Biochemist: How does an antibody grip a surface where exposed aromatic rings lie between acidic and basic patches? The target is a cold shock domain-containing protein from Desulfovibrionaceae: MRHEGEVSWFNERKGFGFITDDDGLELFVHYTEITRNGFQTLKPGERVSFEITDVERGPRAVDVRIPGEKTHGSFL

The starting antibody Fv is: VH: QVQLVQSGAEVKKPGASVKVSCKAFGYTFTKAYIHWVRQAPGQGLEWVGWIVPKSGQTNYAQKFQGRVTMTRDTSISTAYMELSRLRSDDTAVYYCARSRYGQSAFDIWGQGTMVTVSS VL: DIQMTQSPSSVSASVGDRVTIACRASESILALLNWYQQRPGKAPQLLIYAGDELQSGVPSRFSGSGSGTDFTLTINSLQPEDFATYYCQQVYSFPWTFGGGTKLEIK

The predicted pose of the binder on its target:
């Protein structure tokens, strides 16, 4: 199930950040989960879509995408 | 001013229950998490669990599973923690704390509620 | 559960000293570590989040470092108000566990 939210904070050197979903849930995101053109990074205020998983380790965002952005690395 | 204000001290007998309240001021209650942390006299900090005020979702440390219930009333920006089947080793100061979104850091703490369990 | 081991459990120091407090996690927590100060009779207060990020309003003499399993809180040029107990906390996975604390006392 896809959710939408806004990037709250992201640190490029540490390789992680947090997304607040539209219901106010704070979610951890690791840079390896970011799917976008160029660098796997996020800026505060960016709108993102994602799935939520790993509830036992706390809320985590996976498969994080910027809606409308074309992803690289695909011939399709 | 952002703050969390807790209910007053409680004295309970073993086997009873206690319900502590935590009222939020100065921020949108449904846009942050509320955690409960306890500290026995002269001891360290122990995380009890958390509640998502927007949805009411909770997660409790296994040690408290089955004895603790965390709830909230969003219409009065108040969170509650109820601990049942009290034992003398539940004697502690119980804090509520808000986590900042983005780091899960507890940036605002209530003043604490002393719960004393004695016969 | 992830265990957090603080050392030392207590330290005596003088105003103006530099003090270093260590915190070790039983497994990697990335940089998902917070530091809190607790003065006697008061609730804890956040000092550092995400390993090294200074909370707004906290004096710059406080700094954090580390990632993975080994973390350090450093207090440069101790002030009288810094004599307190310090706790680290991991926020990588539930339950969010605290270290045992380090009591900083006046020498």
């Amino acid at each position: 199930m896809r959710h939408e939210g806004e990037v709250s904070w992201f640190n490029e050197r540490k390789g992680f950040g947090f997304i607040t979903d539209d219901d106010g849930l704070e979610l951890f995101v690791h840079y390896t989960e970011i799917t976008r053109n160029g660098f796997q990074t996020l800026k505060p205020g960016e709108r993102v879509s994602f799935e939520i998983t790993d509830v036992e380790r706390g809320p985590r965002a996976v498969d994080v995408r910027i809606p409308g952005e074309k992803t690289h690395g695909s011939f399709l | 001013q952002v703050q969390l204000v807790q209910s007053g001290a409680e004295v309970k007998k073993p086997g009873a229950s206690v319900k502590v309240s935590c009222k939020a001021f100065g921020y949108t209650f449904t846009k942050a998490y509320i955690h409960w942390v306890r500290q026995a006299p002269g001891q360290g900090l122990e995380w009890v669990g958390w509640i998502v005020p927007k949805s009411g979702q909770t997660n409790y440390a296994q040690k408290f599973q089955g004895r603790v219930t965390m709830t909230r009333d969003t219409s009065i920006s108040t969170a509650y923690m109820e601990l049942s089947r009290l034992r003398s080793d539940d004697t502690a100061v119980y804090y509520c704390a808000r986590s900042r979104y983005g780091q899960s850091a507890f940036d605002i703490w209530g003043q604490g509620t002393m719960v004393t369990v004695s016969s | 559960d992830i265990q957090m081991t603080q050392s030392p459990s207590s330290v005596s120091a003088s105003v103006g000293d530099r003090v270093t407090i260590a915190c070790r996690a039983s497994e990697s927590i990335l940089a998902l570590l917070n530091w809190y100060q607790q003065r006697p009779g008061k609730a804890p207060q956040l000092l550092i989040y995400a390993g090294d990020e200074l909370q707004s309003g906290v004096p710059s003499r406080f700094s954090g470092s580390g990632s993975g399993t080994d973390f350090t809180l450093t207090i440069n040029s101790l002030q009288p108000e810094d004599f307190a107990t310090y706790y680290c906390q991991q926020v990588y996975s539930f339950p969010w566990t605290f270290g045992g604390g380090t009591k900083l006392e006046i020498k």

Structural biologist: It has to cover the rings while accommodating the charges and backbone groups around them. Every effect on binding here, like every structure, comes from computation rather than experiment. Numbering runs sequentially along each chain, and residues without a heavy-chain or light-chain label are the target's. Each design is made from, and compared with, the best so far: the template.

Biochemist: Does binding get worse or better with heavy-chain Y101H plus S104R?

Structural biologist: Better, the prediction says, and this becomes the template. The arginine packs against F18, which serine only grazed, and forms a salt bridge with E26. The histidine trades tyrosine's contacts with S8 and E26 for T20, and several contacts shift elsewhere. The new charge pair plausibly helps, but this design cannot separate the two substitutions.

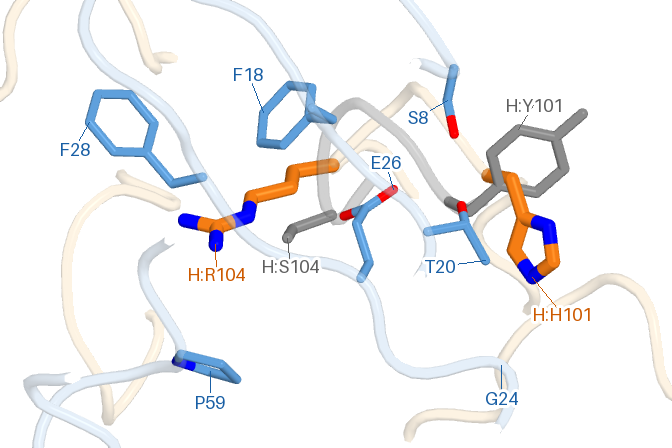
Heavy-chain Y101H and S104R, with old side chains gray, new ones orange, and target residues including F18, T20 and E26 blue. Each close-up shows one of several predicted models, with close polar atoms joined by dashes; the description keeps to bonds found in a majority of the models.

Biochemist: What does light-chain S93A do to binding?

Structural biologist: Nothing notable; predicted binding holds steady and the template stays. Serine's hydrogen bond to R57 gives way to simple packing, so the hydroxyl seems dispensable.

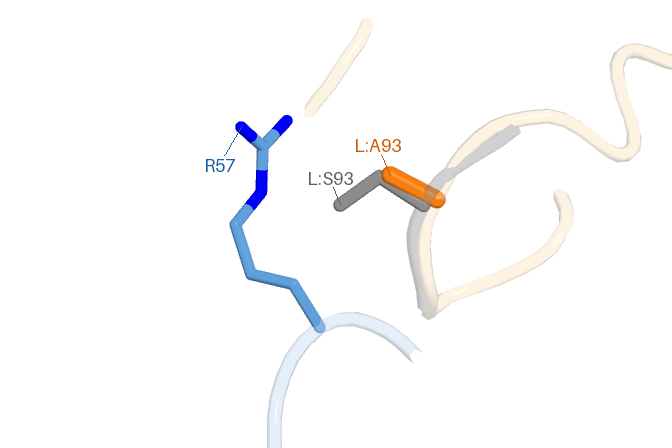
Light-chain S93A beside target R57.

Biochemist: What happens to binding with light-chain A31W?

Structural biologist: It is expected to go down. Alanine and tryptophan both lie against K14 and F16, so the contacts alone don't explain it. The larger ring may fit poorly.

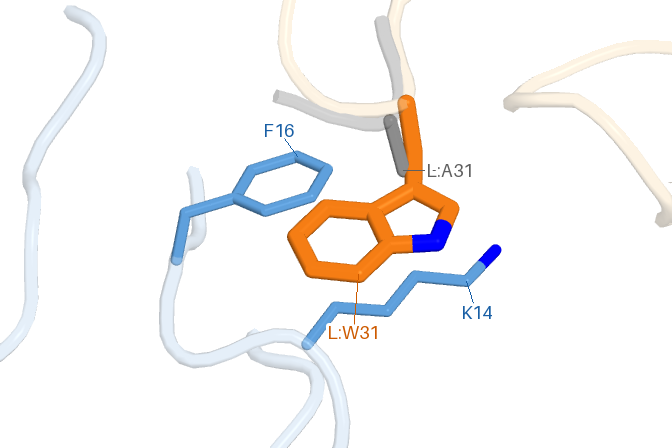
Light-chain A31W with target K14 and F16.

Biochemist: Up, down, or flat: binding after light-chain F94K?

Structural biologist: Up, as modelled, and the lysine joins the template. This CDR-L3 position keeps its packing and backbone hydrogen bond with R57, gives up G58 and P59, and gains a hydrogen bond to the E56 backbone. Some heavy-chain contacts with G24 and L25 disappear. This target loop seems to suit a flexible donor better than a phenyl ring.

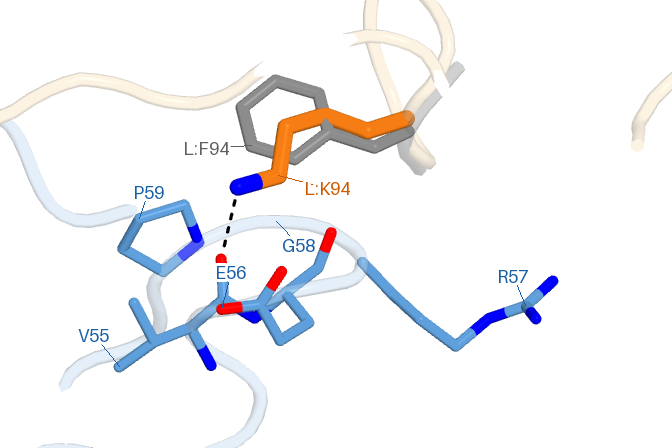
Light-chain F94K along the target loop from V55 to P59.

Biochemist: Would you classify binding with heavy-chain Q103R as increased, decreased, or unchanged?

Structural biologist: Unchanged in the prediction, so glutamine stays. It only brushes F18 and E26, and arginine merely skims those and W9, apparently finding no firm partner for its charge.

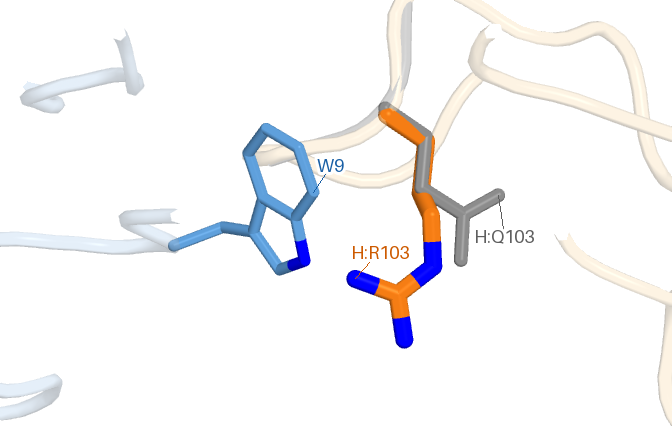
Heavy-chain Q103R near target W9.

Biochemist: Is binding worse or better with heavy-chain R104Q?

Structural biologist: Worse, by the calculation. Glutamine still rests on F18 but lacks the hydrogen bond that arginine makes to the P59 backbone in the current template. Light-chain Y92 gains a bond to R60, evidently without compensating. Arginine's reach and charge probably matter.

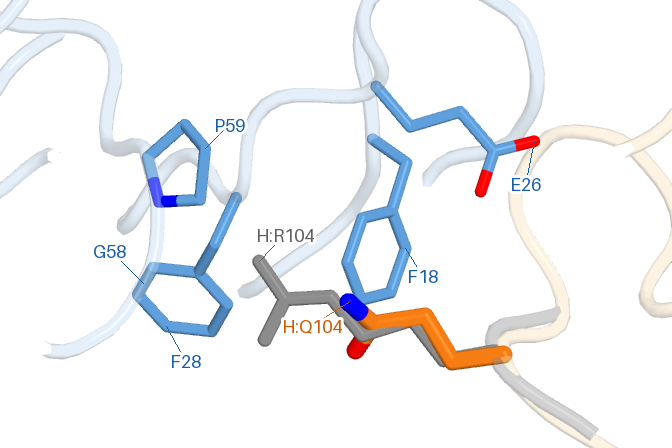
Heavy-chain R104Q with target F18, E26 and P59.

Biochemist: What does light-chain A50D do to binding?

Structural biologist: It greatly weakens predicted binding. Both residues touch W9 and bond to K14 through their backbone. Elsewhere, light-chain E53 loses a hydrogen bond to N11 and heavy-chain G102 gains one to W9. That hardly explains so large a drop. Perhaps a carboxylate is costly beside an indole and the already acidic light-chain D52 and E53.

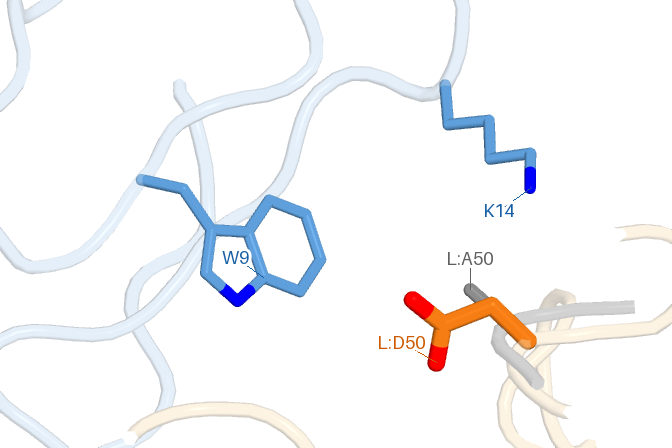
Light-chain A50D beside target W9 and K14.

Biochemist: What happens with heavy-chain V52N and S55R together?

Structural biologist: Computed binding falls sharply. Asparagine replaces valine's packing on G24 with a hydrogen bond to its backbone, and arginine forms a salt bridge with D23, which serine scarcely reached. Light-chain E27 also pairs with R57. However, heavy-chain W50 loses L25, and heavy-chain R104 loses its bond to P59. Those losses may outweigh the new polar contacts, though neither substitution can be blamed alone.

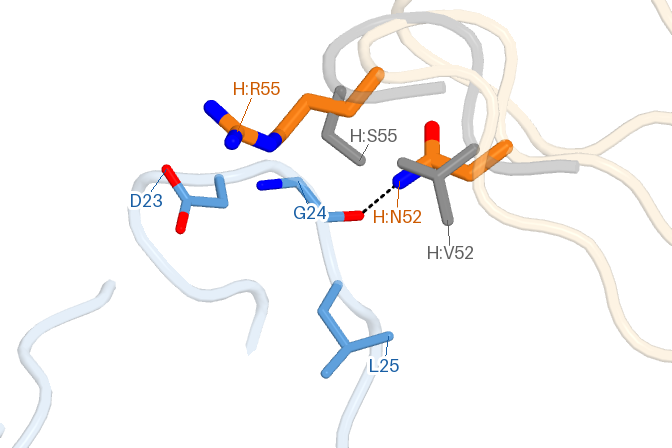
Heavy-chain V52N and S55R with target D23, G24 and L25.

Biochemist: Up, down, or flat after heavy-chain R104N with light-chain W96F?

Structural biologist: Far down, in the prediction. Asparagine keeps F18 but loses the P59 hydrogen bond, while phenylalanine gives up tryptophan's faint contact with R57 and G58. Heavy-chain W50 again leaves L25. Losing arginine is a plausible cause, given the glutamine result, but either substitution could contribute.

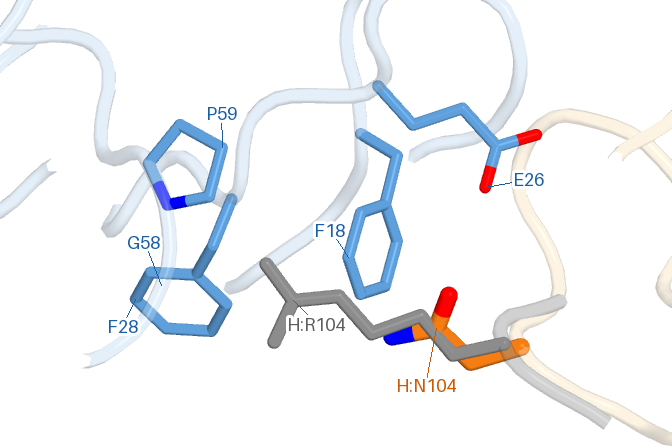
Heavy-chain R104N with target F18, E26 and P59.

Biochemist: Classify binding with heavy-chain S55K: increased, decreased, or unchanged?

Structural biologist: Unchanged, as computed, so serine stays. Lysine reaches D23 and packs there, and heavy-chain Q57 gains a hydrogen bond to the D23 backbone. Extra contact with this acidic loop seems to buy little.

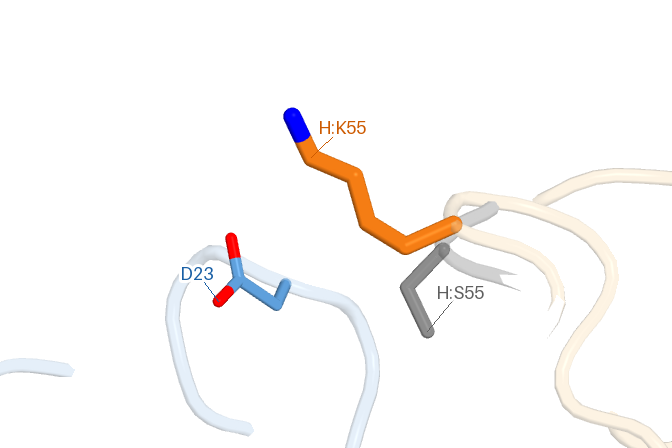
Heavy-chain S55K beside target D23.

Biochemist: Does binding get worse or better with heavy-chain K54N plus H101N?

Structural biologist: It is predicted to get worse. The first substitution moves a hydrogen bond from the D22 backbone to that of D23 and removes a positive charge near both. The second exchanges packing on T20 for backbone hydrogen bonds to W9 and E26. Contacts with G24 and N11 vanish elsewhere. Lost charge or lost packing could be responsible.

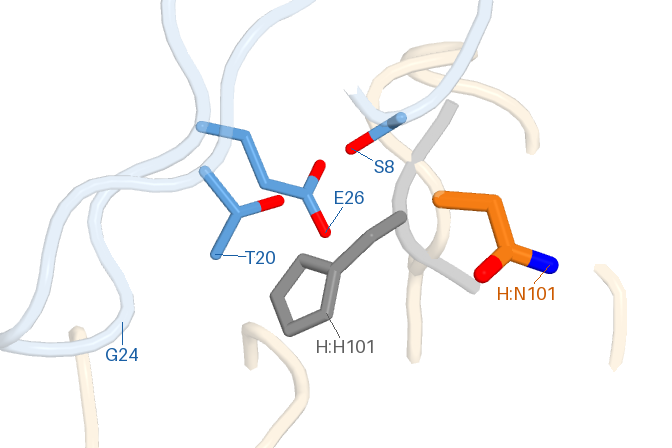
Heavy-chain H101N with target S8, T20, G24 and E26.

Biochemist: What do heavy-chain N59S and light-chain L32R do to binding?

Structural biologist: They weaken predicted binding severely, and the complex cannot be placed reliably enough to read new contacts. In the template, the asparagine only grazes V55, whereas the leucine nestles among F16, F18 and F28. I suspect the charge introduced at that aromatic cluster, but the pair doesn't isolate it.

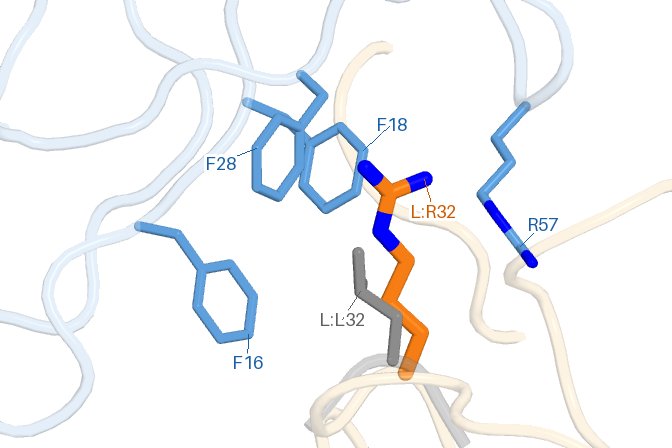
Light-chain L32R with target F16, F18 and F28.

Biochemist: What happens to binding with heavy-chain Y33L?

Structural biologist: It is expected to stay put, and the template keeps tyrosine. That residue packs against E26 and hydrogen-bonds to its backbone, while leucine hardly reaches G24 or E26. An attractive-looking contact can apparently contribute little overall.

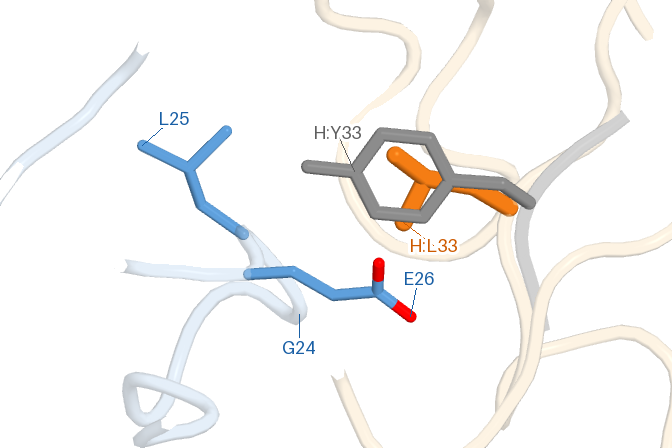
Heavy-chain Y33L beside target G24, L25 and E26.

Biochemist: Up, down, or flat after heavy-chain Y33K with G102H?

Structural biologist: Down, as modelled. Lysine retains only a glancing contact with E26, and histidine loses glycine's backbone hydrogen bond to E26 without finding a stable partner. Since leucine is tolerated in place of the tyrosine, suspicion leans toward losing glycine, though lysine may carry its own cost.

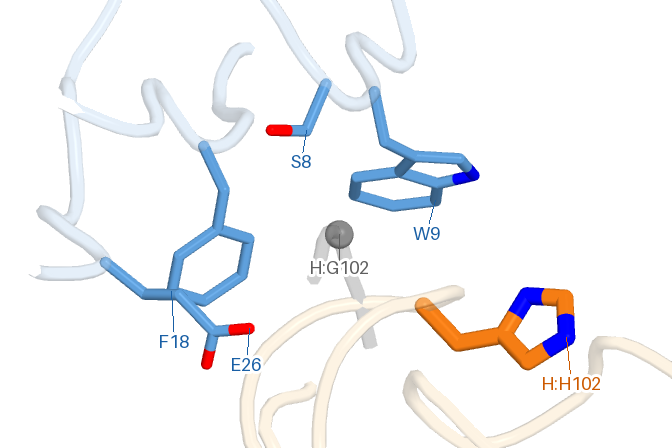
Heavy-chain G102H with target S8, W9, F18 and E26.

Biochemist: Is binding increased, decreased, or unchanged by heavy-chain H101Y?

Structural biologist: Increased, in the prediction, making this the template. Histidine packs only on T20; the restored tyrosine covers T20, G24 and E26 and hydrogen-bonds to the G24 backbone. Heavy-chain R104 switches from P59 back to its salt bridge with E26. This suggests that arginine, rather than histidine, drove the first design's gain.

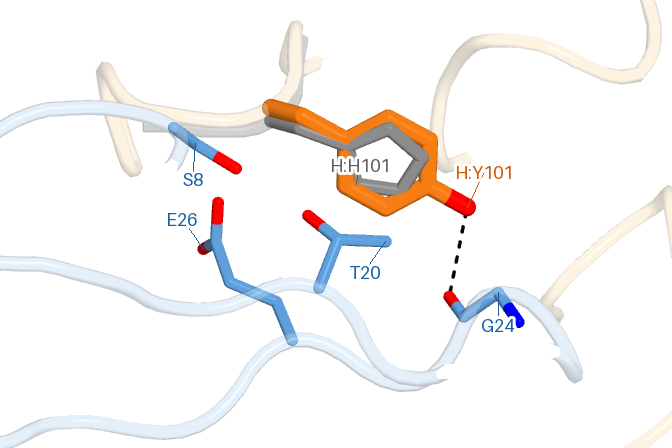
Heavy-chain H101Y with target T20, G24 and E26.

Biochemist: Is binding worse or better with heavy-chain W50F?

Structural biologist: Much worse, by the calculation. Tryptophan leans on L25, whereas phenylalanine makes no lasting target contact. The salt bridge from heavy-chain R104 to E26 and the hydrogen bond from light-chain Y92 to R60 also go, so the larger ring may help seat both chains.

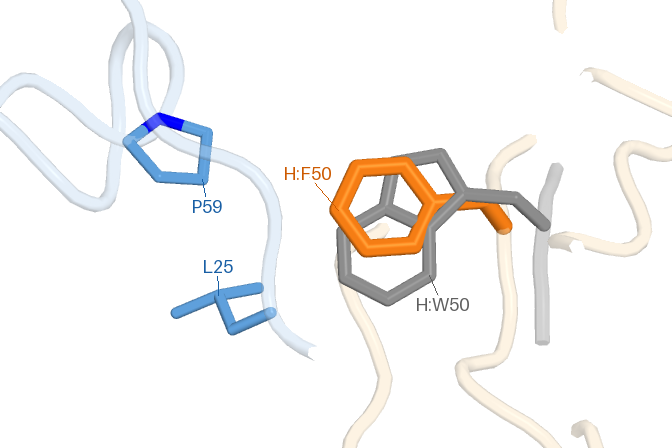
Heavy-chain W50F with target L25 and P59.

Biochemist: What does heavy-chain G102F do to binding?

Structural biologist: It strongly weakens computed binding. Phenylalanine gains packing on S8 and W9, but the backbone hydrogen bond to E26 is lost, as with histidine. Glycine probably lets CDR-H3 approach in a way that bulky residues prevent.

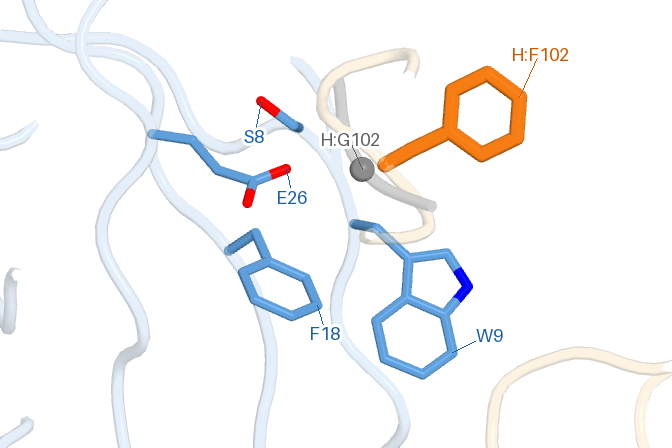
Heavy-chain G102F with target S8, W9, F18 and E26.

Biochemist: Which design comes out best overall?

Structural biologist: The one carrying heavy-chain S104R and light-chain F94K, with heavy-chain Y101 restored. Its predicted binding is far better than the start's, and its interface is modelled with confidence: VH: QVQLVQSGAEVKKPGASVKVSCKAFGYTFTKAYIHWVRQAPGQGLEWVGWIVPKSGQTNYAQKFQGRVTMTRDTSISTAYMELSRLRSDDTAVYYCARSRYGQRAFDIWGQGTMVTVSS VL: DIQMTQSPSSVSASVGDRVTIACRASESILALLNWYQQRPGKAPQLLIYAGDELQSGVPSRFSGSGSGTDFTLTINSLQPEDFATYYCQQVYSKPWTFGGGTKLEIK

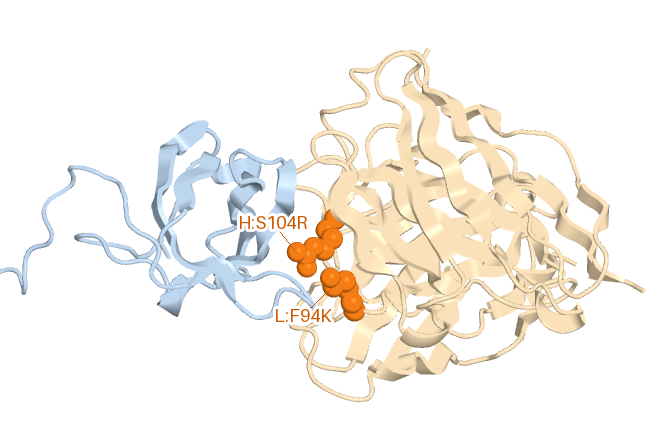
The final complex, with the target pale blue, the binder pale orange, and side chains that differ from the start as orange spheres.

Biochemist: So what does this target want from a binder?

Structural biologist: The predictions favor modest nonpolar side chains at its aromatic face: light-chain L32 on the phenylalanine cluster, with light-chain A31 and A50 kept small. Around E26, they favor long, positive heavy-chain R104, aromatic heavy-chain Y101 and the unencumbered backbone of heavy-chain G102. L25 suits the large ring of heavy-chain W50, and the backbone of V55 and E56 suits a flexible donor, light-chain K94. Acidic light-chain D52 and E53 pair with the basic R13 and K14 patch, although no substitution tests them.

The predictions argue against bulk at light-chain 31 or heavy-chain 102, an acid at light-chain 50, shorter side chains at heavy-chain 50 or 104 and, less certainly, charge at light-chain 32. They give little reason to chase extra contact with D23, especially at the expense of packing on L25.